Nanobody variants against a Bradyrhizobium XRE family regulator

The surface this nanobody covers is mostly helical, with a short glycine-isoleucine-serine loop, a pair of neighboring arginines and several acidic side chains. It belongs to our target, a DNA-binding XRE family transcriptional regulator from Bradyrhizobium. Every structure and binding outcome here is a computer prediction, with no measurement behind it.

The target sequence is: MAEILTPTLIRAVRALLHMDQAGLAESSGISRKTISLIEANENPPEDPRRIKVLNDLQLHLEQEWGVEFTFGTKRVGEGVRLKRPYEPKQSKPKPES

The starting nanobody is: EVQLVESGGGLVQPGGSLRLSCAASGFSISGGYWSWVRQAPGKGLEWVADINGPGGSTYYVDSVKGRFTISRDNAKKSLYLQMNSLRAEDTAVYYCARATVDDYGGREIAHRGQGTLVTVSS

Co-folded model of the target and the binder:
Amino acid sequence: MAEILTPTLIRAVRALLHMDQAGLAESSGISRKTISLIEANENPPEDPRRIKVLNDLQLHLEQEWGVEFTFGTKRVGEGVRLKRPYEPKQSKPKPES
Amino acid sequence: EVQLVESGGGLVQPGGSLRLSCAASGFSISGGYWSWVRQAPGKGLEWVADINGPGGSTYYVDSVKGRFTISRDNAKKSLYLQMNSLRAEDTAVYYCARATVDDYGGREIAHRGQGTLVTVSS
Repeated sequence: MAEILTPTLIRAVRALLHMDQAGLAESSGISRKTISLIEANENPPEDPRRIKVLNDLQLHLEQEWGVEFTFGTKRVGEGVRLKRPYEPKQSKPKPES
Repeated sequence: EVQLVESGGGLVQPGGSLRLSCAASGFSISGGYWSWVRQAPGKGLEWVADINGPGGSTYYVDSVKGRFTISRDNAKKSLYLQMNSLRAEDTAVYYCARATVDDYGGREIAHRGQGTLVTVSS
């Protein structure tokens, strides 16, 4: 079955990344209004366009921010973790001069 | 500050090709939604091509389908428009734009560069 980010998973990952809704919007390119609506709606999405937006958000968090998700099953609760210890976003690698 | 800088415009003969480049600074391009828009002399803005989200799905206005290709290089923070089989009606200032996506896929321009002029003339 397709696994879709839940409002709880999104709020949890924002907490782990020290990120508010505006910061997630700026990083992902998904509007702040849309992130707010997604986080407010407990019902699974039905519209394929909204599902695609959520899949985009998941891939963004996994690729850009090193996040791993666990989607709930009958026996396992949902969760999110960082692959590496959190570090504040750095501007650029130090130059080698 | 976020900036988008277009380059690669110029004068080209009908049937020719150009490749436009857009360098983005101030944010990652990988999670975003990106577009090329153009403005022909005396006309309004026209959406030409989109590349959307990490999956990279694309959309083109009918007049350029099969001739133009949008692409991006997330590591170089760059967006590209390959324009082939150019026609006089493609003459315009071309802008690189970062869009914001709404709850049902609608898009708005959040940032736009200064543009690069493409002239297609004999």

Residues are numbered sequentially along each chain, without an antibody numbering scheme. In the starting model, the binder's CDR3 runs along the target's short loop and reaches the arginines, while CDR1 and CDR2 meet the helix carrying target Asp56 and Glu64. Each candidate changes the running best, initially this starting nanobody, and is compared with it.

Candidate 1. We begin in CDR1 with S28A, which removes a hydroxyl that hydrogen-bonds to target Glu64. The change is predicted to leave binding about the same. Ala28 has no lasting partner, and the backbone of binder Asp103 loses its bond to target Arg50, so both bonds appear dispensable. We keep the starting design.

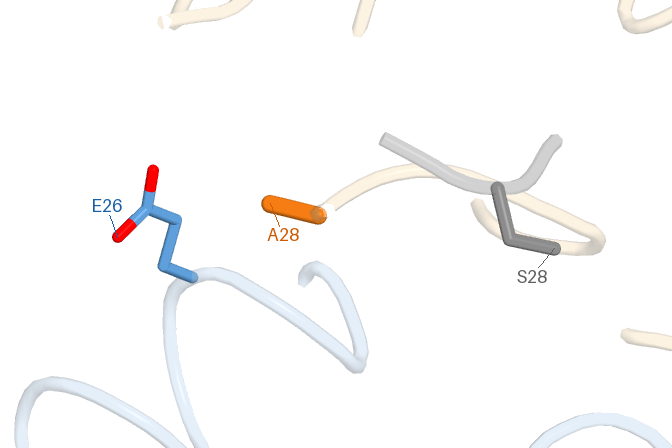
S28A near target Glu26, with the old binder laid onto the new pose, the old side chain in gray, the new one in orange and the target in blue. Dashes in these pictures mark polar contacts in a single prediction; the description keeps to bonds found in a majority of the models.

Candidate 2. G32A/Y33N alters neighbors in CDR1. Gly32 grazes target Ser28 and Gly29, while Tyr33 rests against target Gly29 and Ile30 and hydrogen-bonds to Asp56. The pair is predicted to weaken binding and is set aside. The variant cannot be placed reliably on the target, and this comparison alone does not separate the two changes.

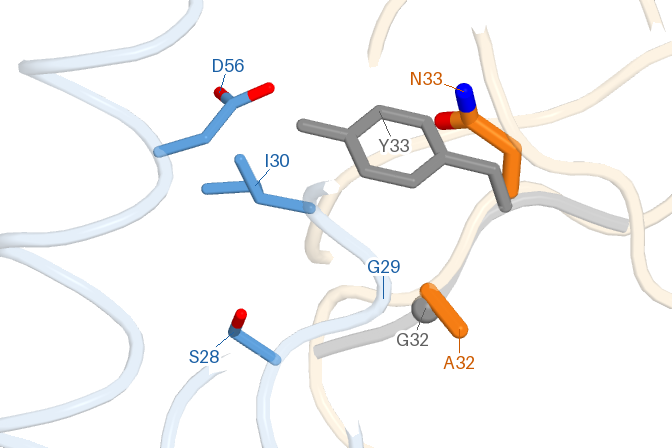
G32A/Y33N laid onto the earlier pose, beside target Ser28, Gly29, Ile30 and Asp56.

Candidate 3. In CDR2, P54N replaces a proline lying against target Asp56, Leu59 and His60. This candidate is predicted to bind about as well as the running best, which stays. Asn54 leans on target Gln63 instead, suggesting that this helix can accommodate a modest polar side chain in place of the ring.

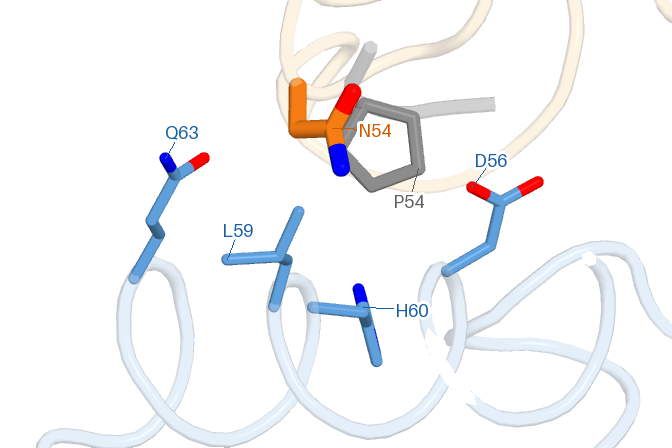
P54N with target Asp56, Leu59, His60 and Gln63.

Candidate 4. G32E puts a charged side chain where the binder's glycine just brushes target Ser28 and Gly29. It is predicted to impair binding, so glycine stays. There is no dependable model of the new contacts, but glutamate may simply find too little room so near the target's loop.

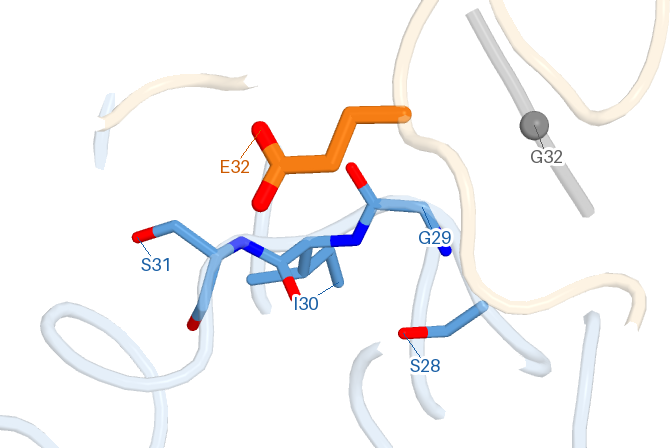
G32E superimposed on the earlier pose, with target Ser28 through Ser31.

Candidate 5. Moving to CDR3, T100P replaces a threonine that sits against target Ser31. The candidate is predicted to bind worse and is dropped. Its position on the target is uncertain. Proline restricts the backbone, which could disturb the hydrogen bonds from neighboring binder Val101 to the main chain of target Gly29 and Ser31.

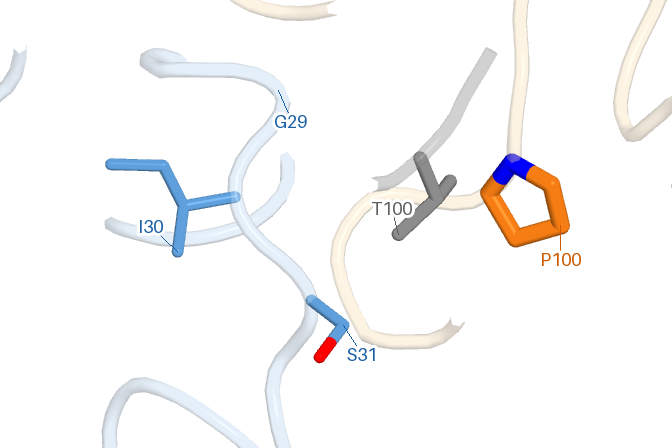
T100P laid onto the earlier pose, with target Gly29, Ile30 and Ser31.

Candidate 6. Y33L exchanges the tyrosine that contacts target Gly29, Ile30 and Asp56 for an aliphatic residue. Predicted binding is essentially unchanged, and tyrosine stays. Leu33 makes no consistent contact, binder Pro54 leaves target Leu59, and binder Asp103 loses its backbone bond to target Arg50. The contacts do not explain why these losses cost so little.

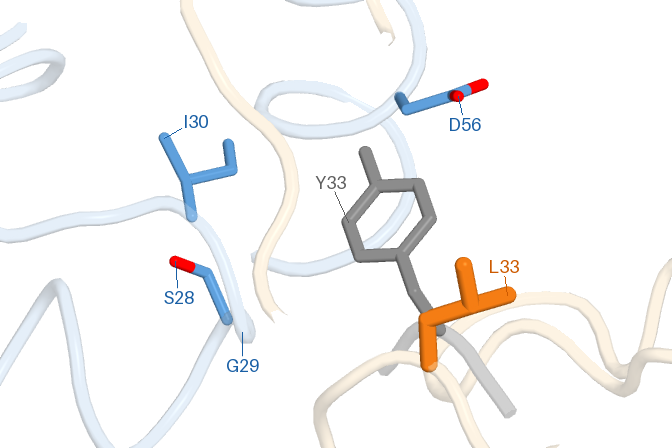
Y33L beside target Ser28, Gly29, Ile30 and Asp56.

Candidate 7. Y33F/V101R removes the hydroxyl that bonds to target Asp56 and replaces the valine whose backbone pairs with target Gly29 and Ser31. Together they are predicted to weaken binding, and neither is kept. No trustworthy arrangement of the complex emerges. The missing hydroxyl, the long charged arginine or both could be responsible.

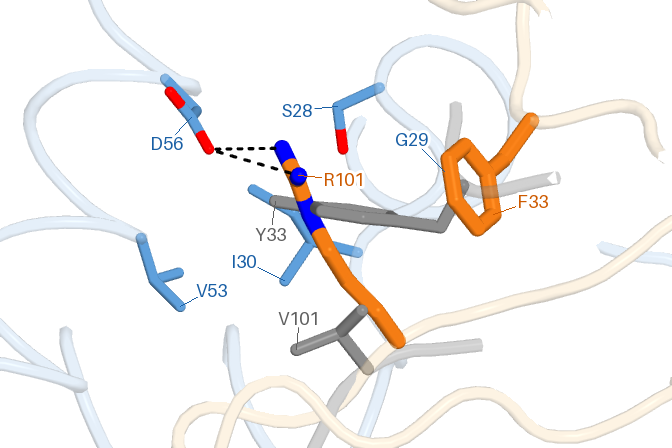
Y33F/V101R with target Ser28, Gly29, Ile30, Val53 and Asp56.

Candidate 8. Y104Q trades a CDR3 tyrosine lying against target Arg49 for a flexible amide. This is predicted to strengthen binding greatly, and the candidate becomes the running best. Gln104 only skims target Asp47 and Arg49, but binder Val101 now meets target Ile30, and binder Asp103 meets target Val53 while losing its backbone bond to Arg50. Removing the bulky ring may let the rest of CDR3 settle more closely.

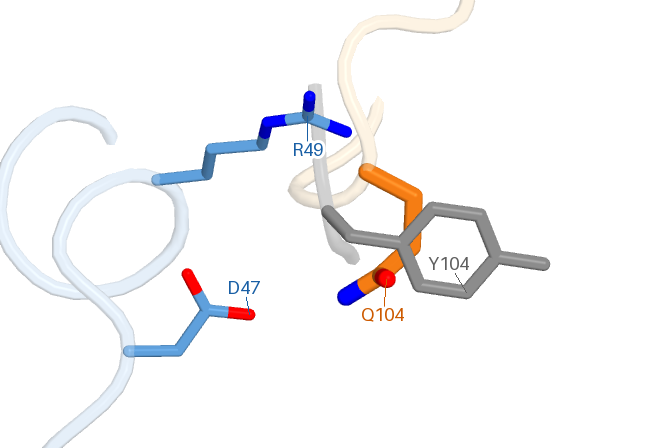
Y104Q beside target Asp47 and Arg49.

Candidate 9. Next comes S28T/P54A. In the running best, binder Ser28 has no stable partner, and Pro54 touches target Leu59 and Gln63. The pair is predicted to improve binding, and both changes go forward. Ala54 sits against target His60 and Gln63, and Thr28 hydrogen-bonds to the backbone of Gln90 in the target's tail. Binder Val2 and Ile29 reach target Pro93 and Ser91, respectively, while binder Ser30 releases target Glu64. The gain could come from either the helix or the tail, and neither change can be credited alone.

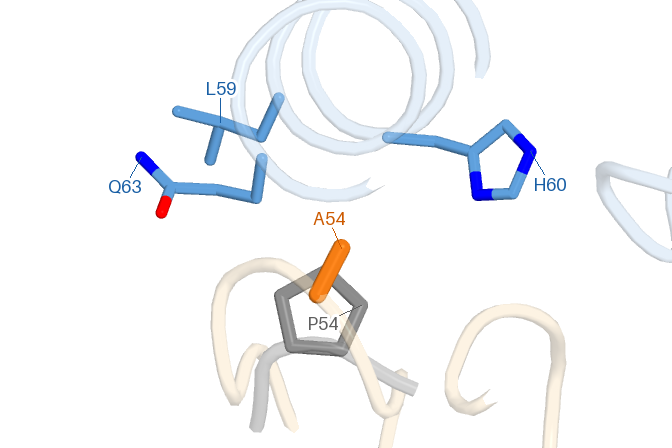
P54A with target Leu59, His60 and Gln63.

Candidate 10. A54Y/D103Q enlarges the alanine beside target His60 and Gln63 and neutralizes a CDR3 aspartate. That aspartate touches target Thr34, Arg50 and Val53, with a backbone bond to Thr34 and a salt bridge to Arg50. The candidate is predicted to bind worse and is not kept. Tyr54 spreads over target Ser28, Asp56, Leu59 and His60, bonding to His60 and the Ser28 backbone, but Gln103 retains only target Thr34, and the tail contacts vanish. Losing the salt bridge may outweigh the added contacts, although the tyrosine could also be at fault.

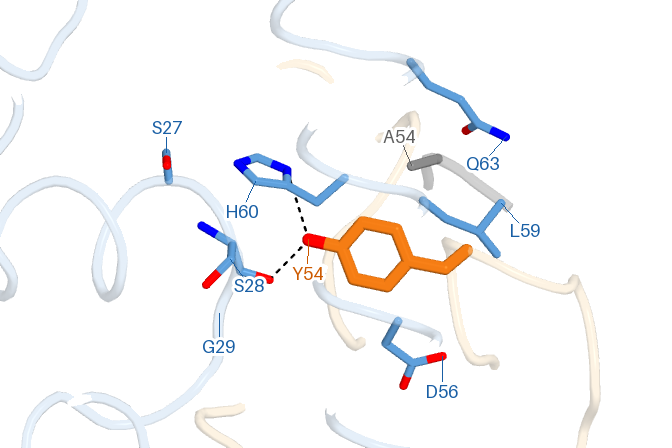
A54Y among target residues including Ser28, Asp56, Leu59, His60 and Gln63.

Candidate 11. Y33R puts a positive charge in place of the tyrosine, which now lies against target Gly29 and Asp56 and hydrogen-bonds to the latter. It is predicted to impair binding severely, so tyrosine remains. Arg33 hardly reaches either residue and forms no salt bridge. The tail contacts disappear, and gains elsewhere, including a bond from binder Ser30 to target Glu64, do not compensate. Since leucine is tolerated in the starting design, the likely problem is a poorly paired charge in a site suited to a neutral, largely hydrophobic group.

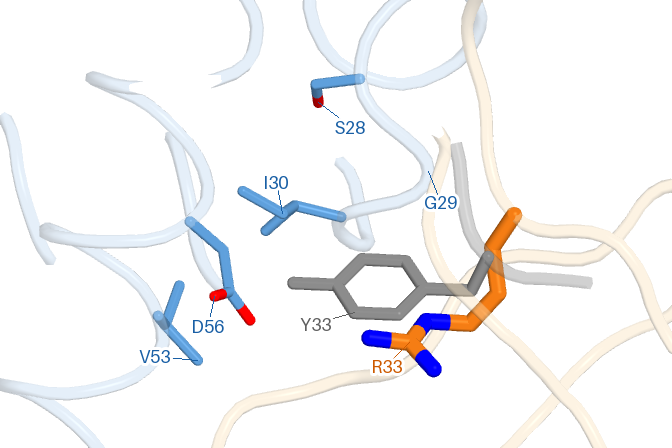
Y33R with target Ser28, Gly29, Ile30, Val53 and Asp56.

Candidate 12. A99T adds a branched side chain near the base of CDR3, where alanine has only a glancing contact with target Gly29. The change is predicted to strengthen binding and joins the running best. Thr99 touches the target just as lightly. Elsewhere, binder Ser30 bonds to target Glu64 and binder Asn52 to target Asp56, while the tail contacts are lost. The effect therefore seems indirect, perhaps through the way threonine supports the binder's loops.

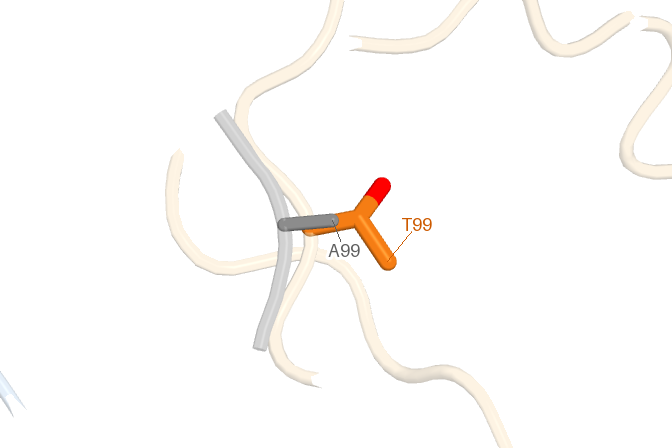
A99T, with no target residue close enough to be drawn.

Candidate 13. S30N replaces the CDR1 serine that hydrogen-bonds to target Glu64. It is predicted to make little difference to binding, and serine stays. Asn30 bonds to the same glutamate through its backbone, and binder Ile29 also settles against it, while binder Asn52 loses its bond to target Asp56. These exchanges may roughly cancel.

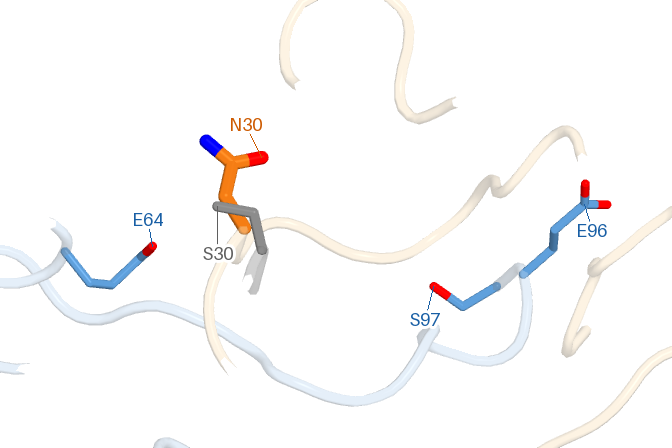
S30N with target Glu64, Glu96 and Ser97.

Candidate 14. D103Q/Q104W changes the residues facing the target's arginines: Asp103 forms the salt bridge with Arg50, and Gln104 by now hydrogen-bonds to Arg49. The combination is predicted to weaken binding and is discarded. Gln103 keeps target Thr34 and makes a hydrogen bond to Arg50, while Trp104 covers target Asp47, Arg49 and Arg50. Among other shifts, binder Val101 loses target Ile30. Both the missing charge and the return of a large ring are plausible causes.

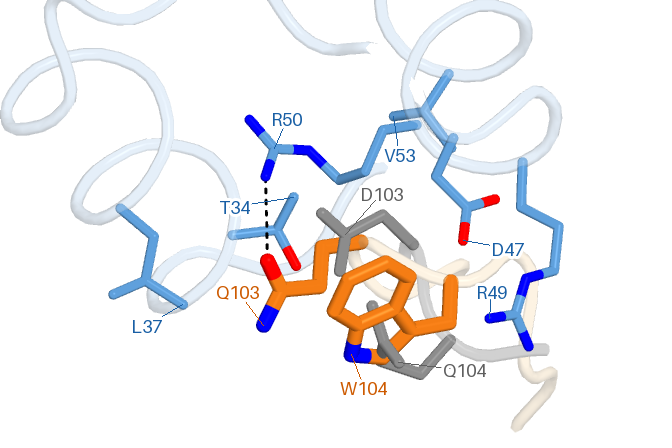
D103Q/Q104W with target Thr34, Leu37, Asp47, Arg49, Arg50 and Val53.

Candidate 15. G32A, now on its own, adds a methyl group where glycine lightly touches target Ser27, Ser28, Gly29 and His60. The candidate is predicted to bind worse, and we keep glycine. Ala32 grazes only target Ser27 and Ser28, and binder Ser30 loses its bond to target Glu64. Taken with G32E, this suggests that the position needs glycine's small size or its backbone freedom.

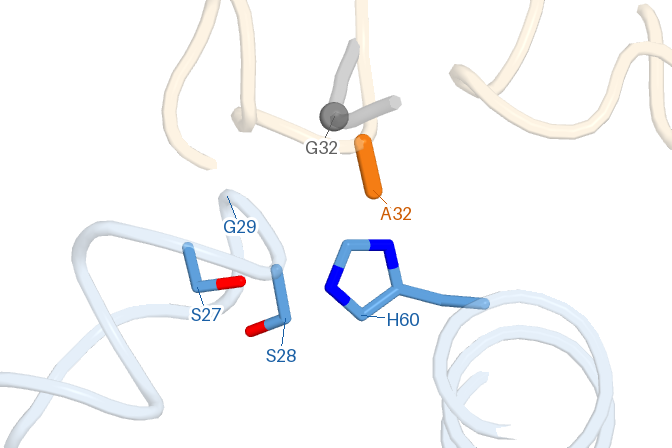
G32A beside target Ser27, Ser28, Gly29 and His60.

Candidate 16. One residue earlier, G31L replaces a glycine at the fringe of target His60 and Glu64. It is predicted to impair binding and is not carried forward. Leu31 presses against target Ser27 and Glu64. Binder Arg98 gains a salt bridge with target Glu26 but loses its bond to the Ser27 backbone, and binder Asn52 parts from target Asp56. A bulky hydrophobic group on this polar patch may shift the binder unfavorably, even as new contacts form.

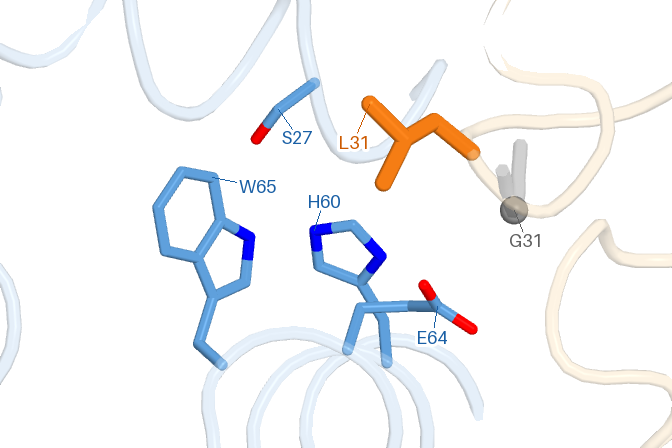
G31L with target Ser27, His60, Glu64 and Trp65.

Candidate 17. A54V/T99A enlarges the alanine now resting on target Leu59 and His60 and removes the threonine that skims target Gly29. The pair is predicted to weaken binding, so the running best stands. Val54 contacts target Leu59, Gln63 and Glu64, while Ala99 remains marginal. Undoing the favorable A99T could account for the loss, so we cannot judge valine separately.

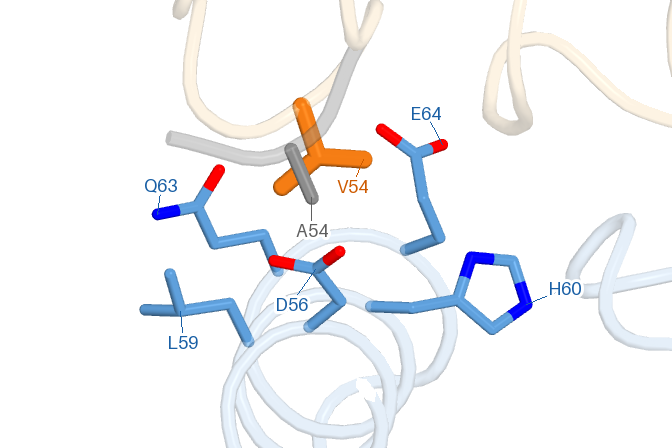
A54V with target Asp56, Leu59, His60, Gln63 and Glu64.

Candidate 18. F27I replaces a CDR1 phenylalanine that has no persistent contact with the target. The candidate is predicted to bind about equally well, and phenylalanine stays. Ile27 reaches target Pro93, but touching a probably flexible tail seems to add little.

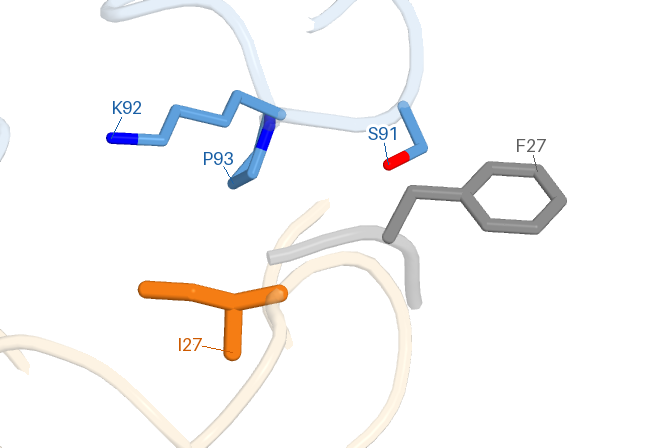
F27I beside target Ser91, Lys92 and Pro93.

The best design overall is candidate 12, which carries S28T/P54A/A99T/Y104Q. It is predicted to bind far better than the starting nanobody, and its interface is modelled with confidence.

Its sequence is: EVQLVESGGGLVQPGGSLRLSCAASGFTISGGYWSWVRQAPGKGLEWVADINGAGGSTYYVDSVKGRFTISRDNAKKSLYLQMNSLRAEDTAVYYCARTTVDDQGGREIAHRGQGTLVTVSS

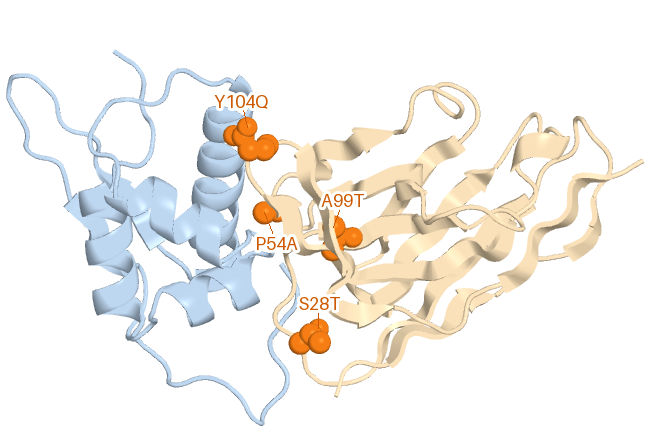
The whole final complex, with the target pale blue, the binder pale orange and the side chains of S28T/P54A/A99T/Y104Q as orange spheres.

So what does this target want from a binder? The predictions favor a CDR3 that lies closely along its short loop. Binder Val101 pairs backbone to backbone with target Gly29 and Ser31, binder Thr100 rests on that serine, and binder Arg98 bonds to the main chain of target Glu26 and Ser27. Opposite the target's arginines, they favor an acidic residue at binder position 103, although aspartate is only ever replaced alongside another change, and a slim, polar glutamine at 104. Threonine at 99 appears to help indirectly.

In the other binder loops, the predictions favor glycines at 31 and 32 and an uncharged, largely hydrophobic residue at 33, where tyrosine joins Asn52 in bonding to target Asp56. A small polar residue at binder position 30 serves target Glu64. Alanine at 54 fits against target Leu59 and His60, though its benefit is seen only together with binder Thr28.

The changes to avoid in the binder are added bulk at 31 or 32, arginine at 33, proline at 100 and, probably, a large aromatic ring at 104. On this surface, a larger side chain can touch more of the target while the design is predicted to bind worse, so the fit of the whole loop appears to be the better guide.